# Designing a minibinder for a Cupriavidus Fis family regulator

A phenylalanine sits amid aliphatic and charged side chains in a largely helical site on the target, a Fis family transcriptional regulator from Cupriavidus. All structures and outcomes here are computed, not measured.

Target sequence: MAKSQKKRNKAYRPRPTLLDQLRATQRLYVESLPVRESEADRFRLAVLTSLDGITRGTGGAREWNTIVSALRHSHTLAHEGTGEEIMPALIAANDGMIRARERFERTGRMGFDGDALCDIRLALDLWFEQIQLCKISEVDRATRAVVAEYDGKARLPVPALTDVRQAA

Starting 69-residue minibinder: MKKRIIIKTTYTDKDGNEYDFTLTVDVDIDDDDLESDIYFLEFFFYFHASASYGISFTEYDSEVEVIDL

A model of the two together, with the target as the first chain:
């Protein structure tokens, strides 16, 4: 049995092969391409499935996390200059997410009030359009920024977005 | 052309714990668009897994297989 050691010692890195170098070049090219509607739709469908789960009473903390992560992703893109005008819609949706989290913490039930649901649906529609204005690299960068904030704590481990960071 | 894309990914969290996942999707896609679609699938899956569990994965390593259907 040949030993693979790619994770035994992070300080040791094999020299890249020619194939590895060619793939790195292709990746740089791909990162500059615009996002396709079909690619953006994968993000949208995953998030809308989570929203449906909560609306139907079958969703919980995982579904809430997925939705707040989409809103944080949209906020990151808007803050970086893509679709800045949607920021008020993001703030309204975020306020609705906070209300749902507070109710969940008090009662154990995950659900959105009617205003929250409307605000969240609008923000997600705008997010879907926003992603399609991006290069793949911009969506990827925003994704990594959002992921870096998780720490894997409680059922709702990431606080909802607040205006404090946006006021700058 | 219909293709099957299989992505096997190992995610690592900040404590060094490893998580193995496999994503399989069937797509109807031109060969010219395949590299872009694979790249997008890799980071989409990264986003979705991280968001669903609320875990900050600090790195990932993936293997990709494409099968003509």

Each variant is compared with the parent, the best design so far. Mutations are always in the binder and carry forward only when a variant becomes the parent.

## Variant 1

Q: Helix residue Phe40 rests against target Val35, Glu39, Phe43 and Ile136. What does Phe40Asn do?

A: Predicted binding is weaker, and the binder cannot be placed reliably. Small, polar asparagine probably cannot cover this mostly hydrophobic patch.

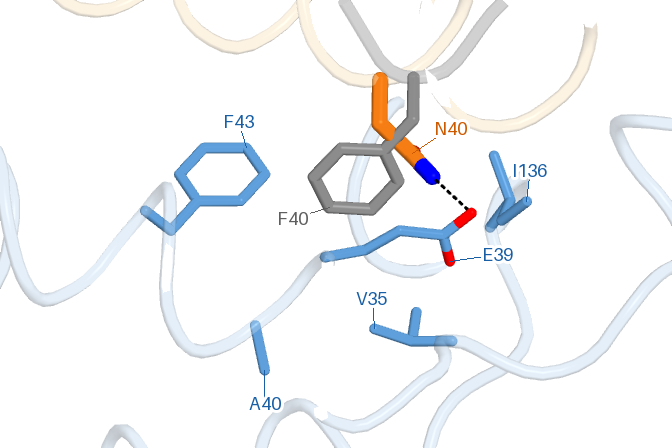
Phe40Asn (old side chain gray, new orange) with target Val35, Glu39, Phe43 and Ile136 (blue). Each close-up shows one of several predicted models, with close polar atoms joined by dashes; the discussion ignores those that don't recur across predictions.

## Variant 2

Q: Strand residue Phe21 has no steady partner, nearby Val27 grazes target Arg42, and helical Ser52 skims target Arg62, Asn65 and Thr66. What follows Phe21Glu, Val27Glu and Ser52Gln?

A: The modelled interface improves, making this the parent. Glu27 forms a salt bridge with target Arg42, and Gln52 hydrogen-bonds to target Thr66. Either may help, but no mutation is isolated.

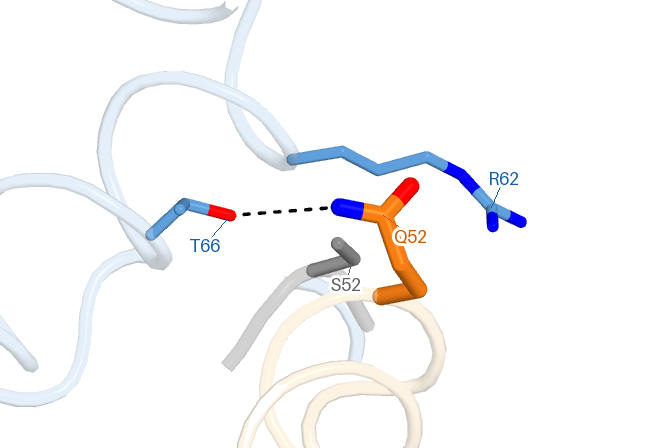
Ser52Gln with target Arg62 and Thr66.

## Variant 3

Q: Glu27 pairs with target Arg42, helical Glu35 touches target Gln26, and strand residue Glu65 lacks steady contacts. How do Glu27Ala, Glu35Arg and Glu65Leu fare?

A: The modelled interaction gets weaker. The binder shifts, though Arg35 still meets target Gln26. Losing the Glu27 salt bridge is one plausible cause.

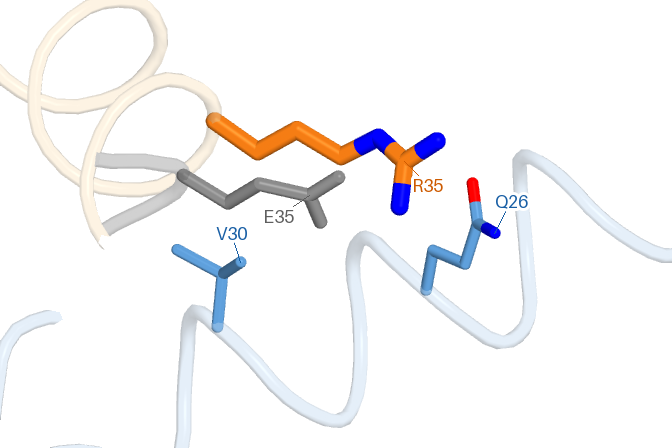
Glu35Arg with target Gln26 and Val30.

## Variant 4

Q: Helical Phe47 nestles among target Phe43, Ser69, His73 and Thr143, while loop residue Phe57 brushes target Val147. What about Phe47Leu with Phe57His?

A: Predicted binding is much weaker, with no dependable arrangement. Leucine may underfill the space of the Phe47 ring, although His57 could contribute.

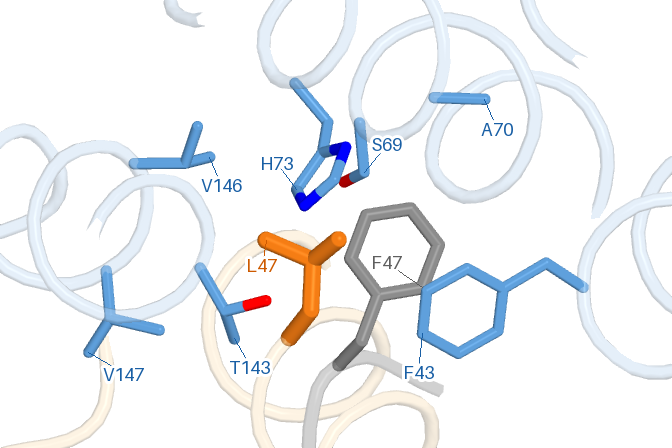
Phe47Leu with target Phe43, Ser69, His73 and Thr143.

## Variant 5

Q: Ser50, late in the helix, lies against target Val147. What does Ser50Met do?

A: The modelled interface deteriorates sharply, and the binder's placement becomes uncertain. Methionine is probably too long for this spot.

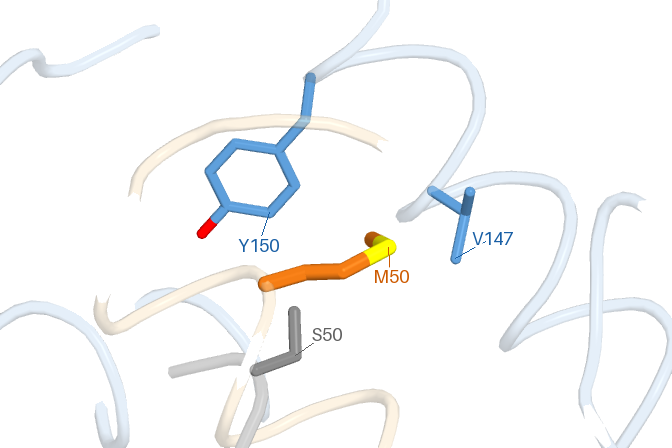
Ser50Met with target Val147 and Tyr150.

## Variant 6

Q: Loop residue Asp33 forms a salt bridge with target Arg36, and helical Tyr46 touches target Arg144 and Val147. What follows Asp33Tyr and Tyr46Leu?

A: Predicted binding is much stronger, and both mutations are kept. Tyr33 lies against target Arg36, and Leu46 against target Val147. Binder Glu35 gains a salt bridge to target Arg23 and binder Phe43 reaches target Thr143, while binder Asp37 and Tyr39 lose polar links. Better overall packing may outweigh those losses, but neither mutation can be credited alone.

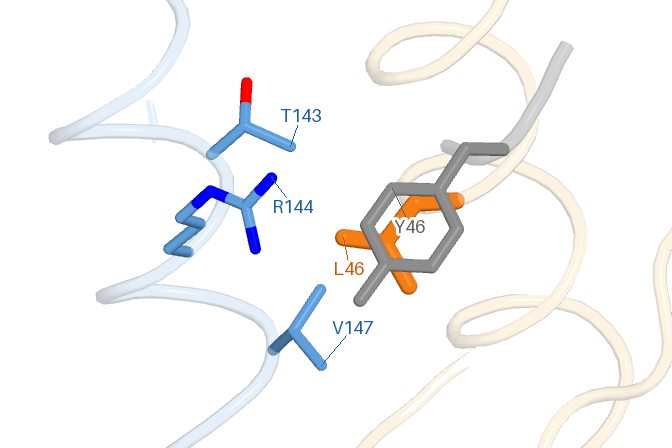
Tyr46Leu with target Thr143, Arg144 and Val147.

## Variant 7

Q: Helical Ala51 sits against target Asn65 and Thr66, with a backbone hydrogen bond to the former. Strand residue Tyr60 hydrogen-bonds to target Arg144. How do Ala51Ile and Tyr60Val fare?

A: The modelled interaction gets far weaker. The binder moves, Ile51 meets target Thr66 and Ser69, and Val60 hardly reaches target Arg144. Branched isoleucine may push the helix out of place, though its effect is not isolated.

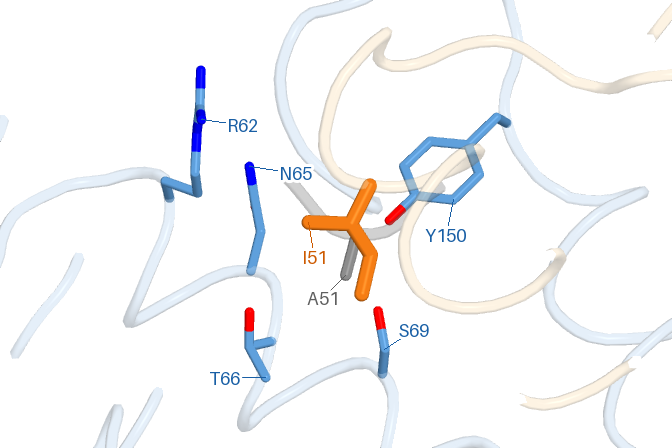
Ala51Ile with target Asn65, Thr66 and Ser69.

## Variant 8

Q: Loop residue Ile55 only grazes target Val147 and Tyr150. What does Ile55Tyr do?

A: The modelled interface deteriorates greatly. Tyr55 touches and hydrogen-bonds to target Arg165, so the contacts do not explain the loss.

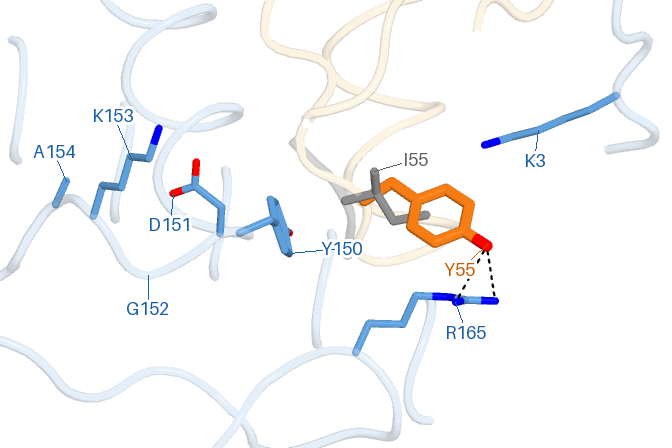
Ile55Tyr with target Tyr150 and Arg165.

## Variant 9

Q: Loop residue Ser56 hydrogen-bonds to the backbone of target Val147 and touches target Ala148 and Asp151. What happens with Ser56Leu?

A: Predicted binding is far weaker. The binder shifts, leaving Leu56 against target Val147 and Asp151. The missing hydroxyl likely matters, since leucine's side chain cannot hydrogen-bond.

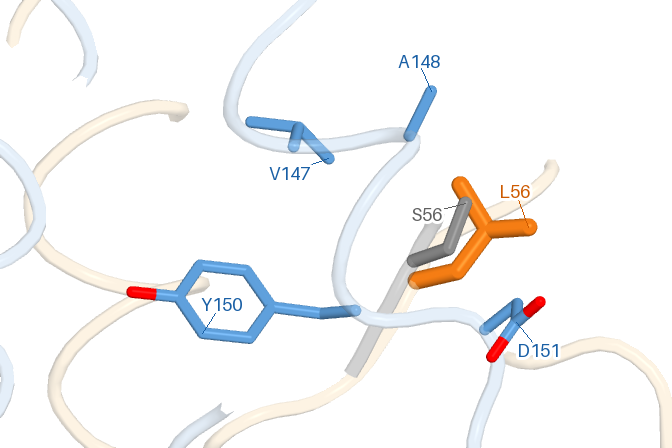
Ser56Leu with target Val147, Ala148 and Asp151.

## Variant 10

Q: Along the helix, Leu46 touches target Val147, and Ala51 meets target Asn65 and Thr66. What follows Leu46Phe and Ala51Leu?

A: The modelled interaction gets much weaker, and no reliable complex emerges. Position 46 accommodates tyrosine in earlier parents, so crowding at 51 seems the likelier cause.

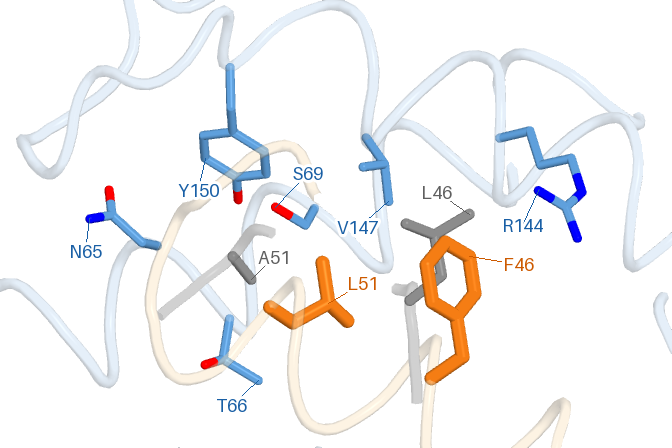
Ala51Leu and Leu46Phe with target Asn65, Thr66, Arg144 and Val147.

## Variant 11

Q: Gln52 touches target Arg62 and hydrogen-bonds to target Thr66, while loop residue Gly54 skims target Asn65 and Tyr150. How do Gln52Asp and Gly54His fare?

A: The modelled interface deteriorates severely. Asp52 forms a salt bridge with target Arg62 and His54 meets target Tyr150, but the binder moves and Ala51 loses its backbone hydrogen bond. The turn may need glycine's small size and flexibility.

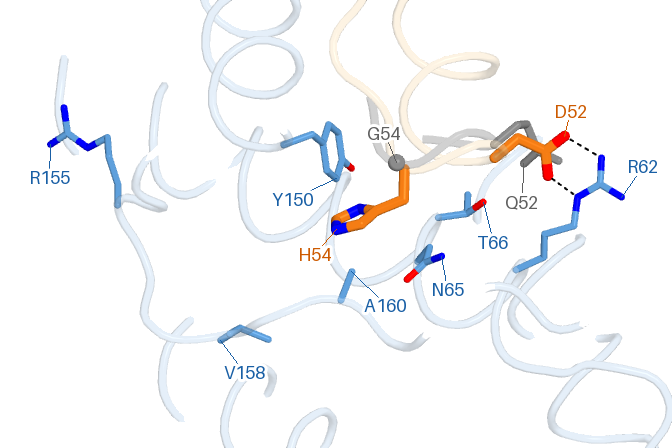
Gly54His and Gln52Asp with target Arg62, Asn65, Thr66 and Tyr150.

## Variant 12

Q: In the helix, Leu41 rests on target Arg42 and Tyr53 has no steady partner. What about Leu41Tyr with Tyr53Leu?

A: Predicted binding is weaker. Tyr41 adds a hydrogen bond to target Arg42, and Leu53 brushes target Arg62. These contacts leave the decline unexplained.

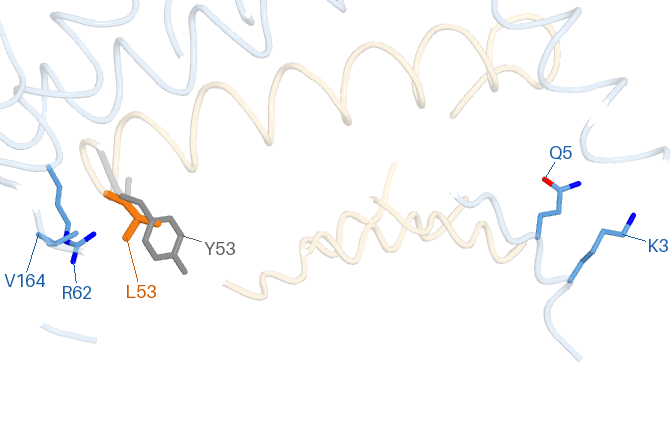
Tyr53Leu with target Lys3, Gln5, Arg62 and Val164.

## Variant 13

Q: Gln52, near the helix end, contacts target Arg62 and Thr66. What does Gln52Trp do?

A: Predicted binding is about the same, so the parent stays. The binder shifts, and Trp52 touches target Arg62 without bonding to target Thr66, suggesting that this hydrogen bond is replaceable.

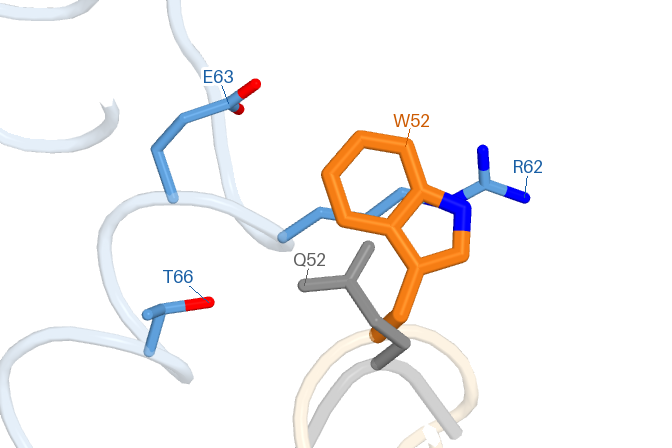
Gln52Trp with target Arg62, Glu63 and Thr66.

## Variant 14

Q: The binder's helical Phe43 contacts target Phe43, Ile136, Val139, Asp140 and Thr143. What happens with Phe43His?

A: The modelled interaction gets far weaker. In a shifted complex, His43 hydrogen-bonds to target Asp140 but loses the other partners. A polar bond apparently cannot replace broad hydrophobic packing.

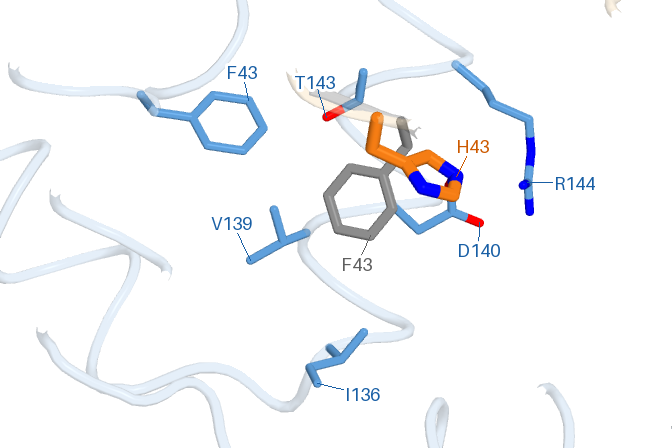
Phe43His with target Phe43, Ile136, Val139, Asp140 and Thr143.

## Variant 15

Q: Loop residue Phe57 makes only glancing contact with target Val147. How does Phe57Tyr fare?

A: The modelled interface deteriorates, although Tyr57 rests more fully on target Val147. The contacts offer no clear reason.

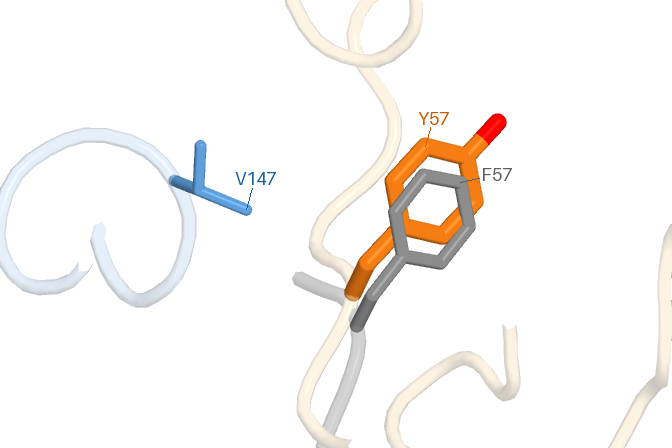
Phe57Tyr with target Val147.

## Variant 16

Q: From its strand, Tyr60 hydrogen-bonds to target Arg144. What does Tyr60Lys do?

A: Predicted binding is stronger, and this becomes the parent. Lys60 has no steady partner, but the binder resettles: Glu27 packs against target Arg42, Leu46 reaches target Arg144, and Ser56 hydrogen-bonds to target Asp151. The benefit is probably indirect.

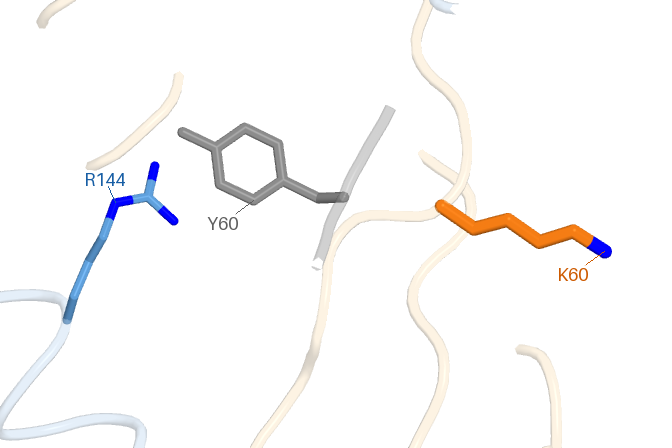
Tyr60Lys with target Arg144.

## Variant 17

Q: Mid-helix, Phe44 lies against target Arg42, Phe43 and Ala46. What follows Phe44Gln?

A: The modelled interaction gets stronger, and the mutation is kept. Gln44 still touches target Arg42 and Phe43. Binder Asp37 regains a salt bridge with target Arg42, and binder His48 reaches target Ala46. Slimmer, polar glutamine may suit this charged edge better.

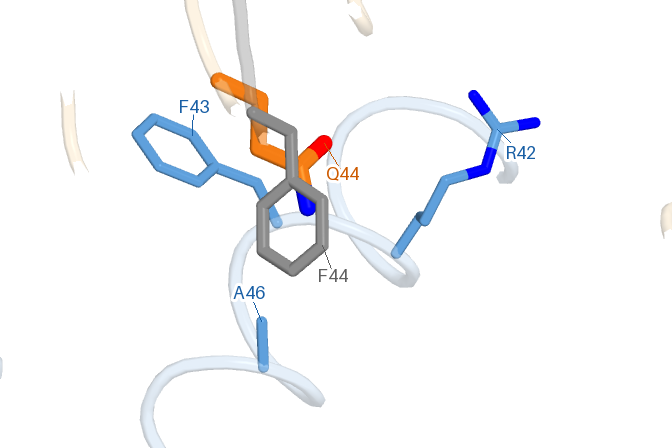
Phe44Gln with target Arg42, Phe43 and Ala46.

## Variant 18

Q: Loop residue Lys14 grazes target Asp151, and helical Ser36 hydrogen-bonds to target Glu39. How do Lys14Glu and Ser36Arg fare?

A: Predicted binding is weaker. Binder Arg36 gains packing and a salt bridge to target Glu39, but approaches the target's own Arg36, while Glu14 sits near target Asp151. Like-charge repulsion at either spot may outweigh the gains.

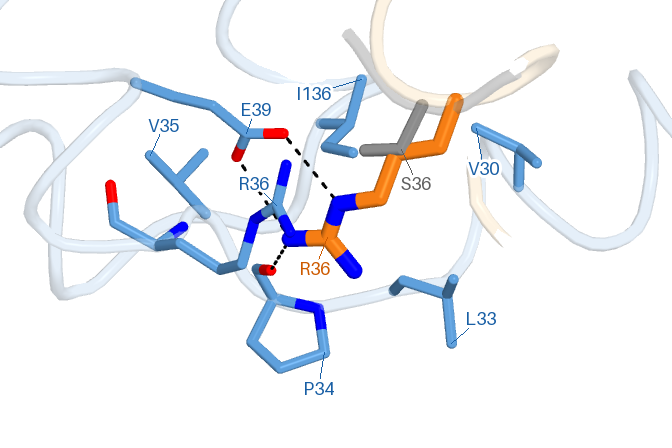
Ser36Arg with target Val30, Leu33, Pro34, Arg36, Glu39 and Ile136.

## Variant 19

Q: Strand residue Glu59 forms a salt bridge with target Arg144. What does Glu59Ser do?

A: The modelled interaction is essentially unchanged, and the parent stays. Ser59 has no steady contact, so the bridge probably contributes little.

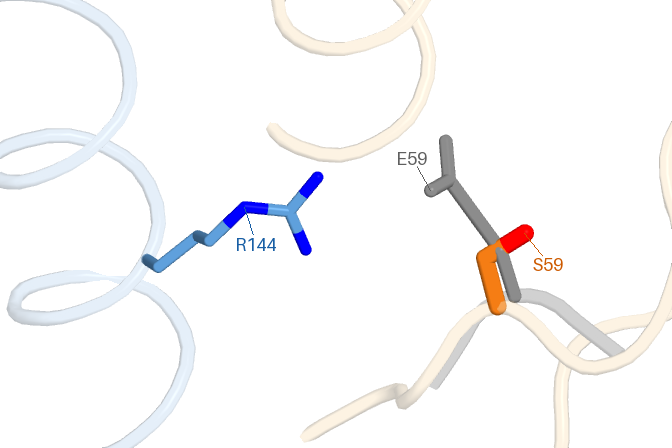
Glu59Ser with target Arg144.

## What this target wants from a binder

The best design is variant 17, carrying Phe21Glu, Val27Glu, Asp33Tyr, Phe44Gln, Tyr46Leu, Ser52Gln and Tyr60Lys. Its interface is confidently modelled, and its predicted binding is much stronger than the starting design's.

Final sequence: MKKRIIIKTTYTDKDGNEYDETLTVDEDIDDDYLESDIYFLEFQFLFHASAQYGISFTEKDSEVEVIDL

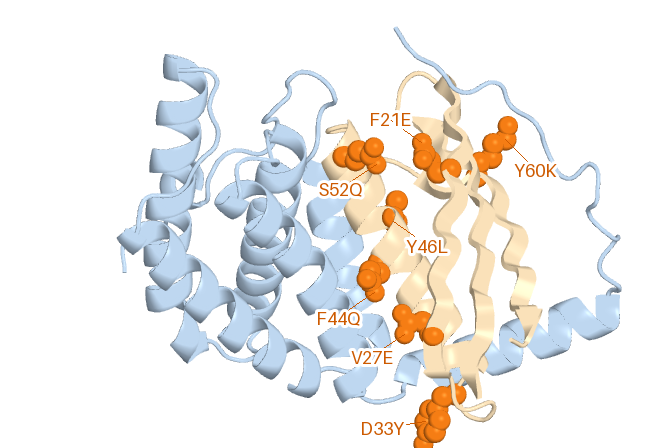
The final complex, with the target pale blue, the binder pale orange and side chains that differ from the start as orange spheres.

The predictions favor a binder helix that lays Phe40, Phe43 and probably Phe47 across the hydrophobic surface around target Phe43, Ile136 and Val139. Beside target Arg42, they favor glutamine at binder position 44, accompanied by acidic residues at 27 and 37. Tyr33 and Leu46 are favored as a pair, and lysine at 60 seems to help indirectly.

At the helix end and the following loop, the predictions favor small residues: Ser50, hydrogen-bonding Ser56 and, less certainly, Ala51 and Gly54. Positions 52 and 59 tolerate some change. The models argue against bulk at the small positions, polar replacements for Phe40 or Phe43, tyrosine at 55 or 57, and possibly positive charge beside target Arg36.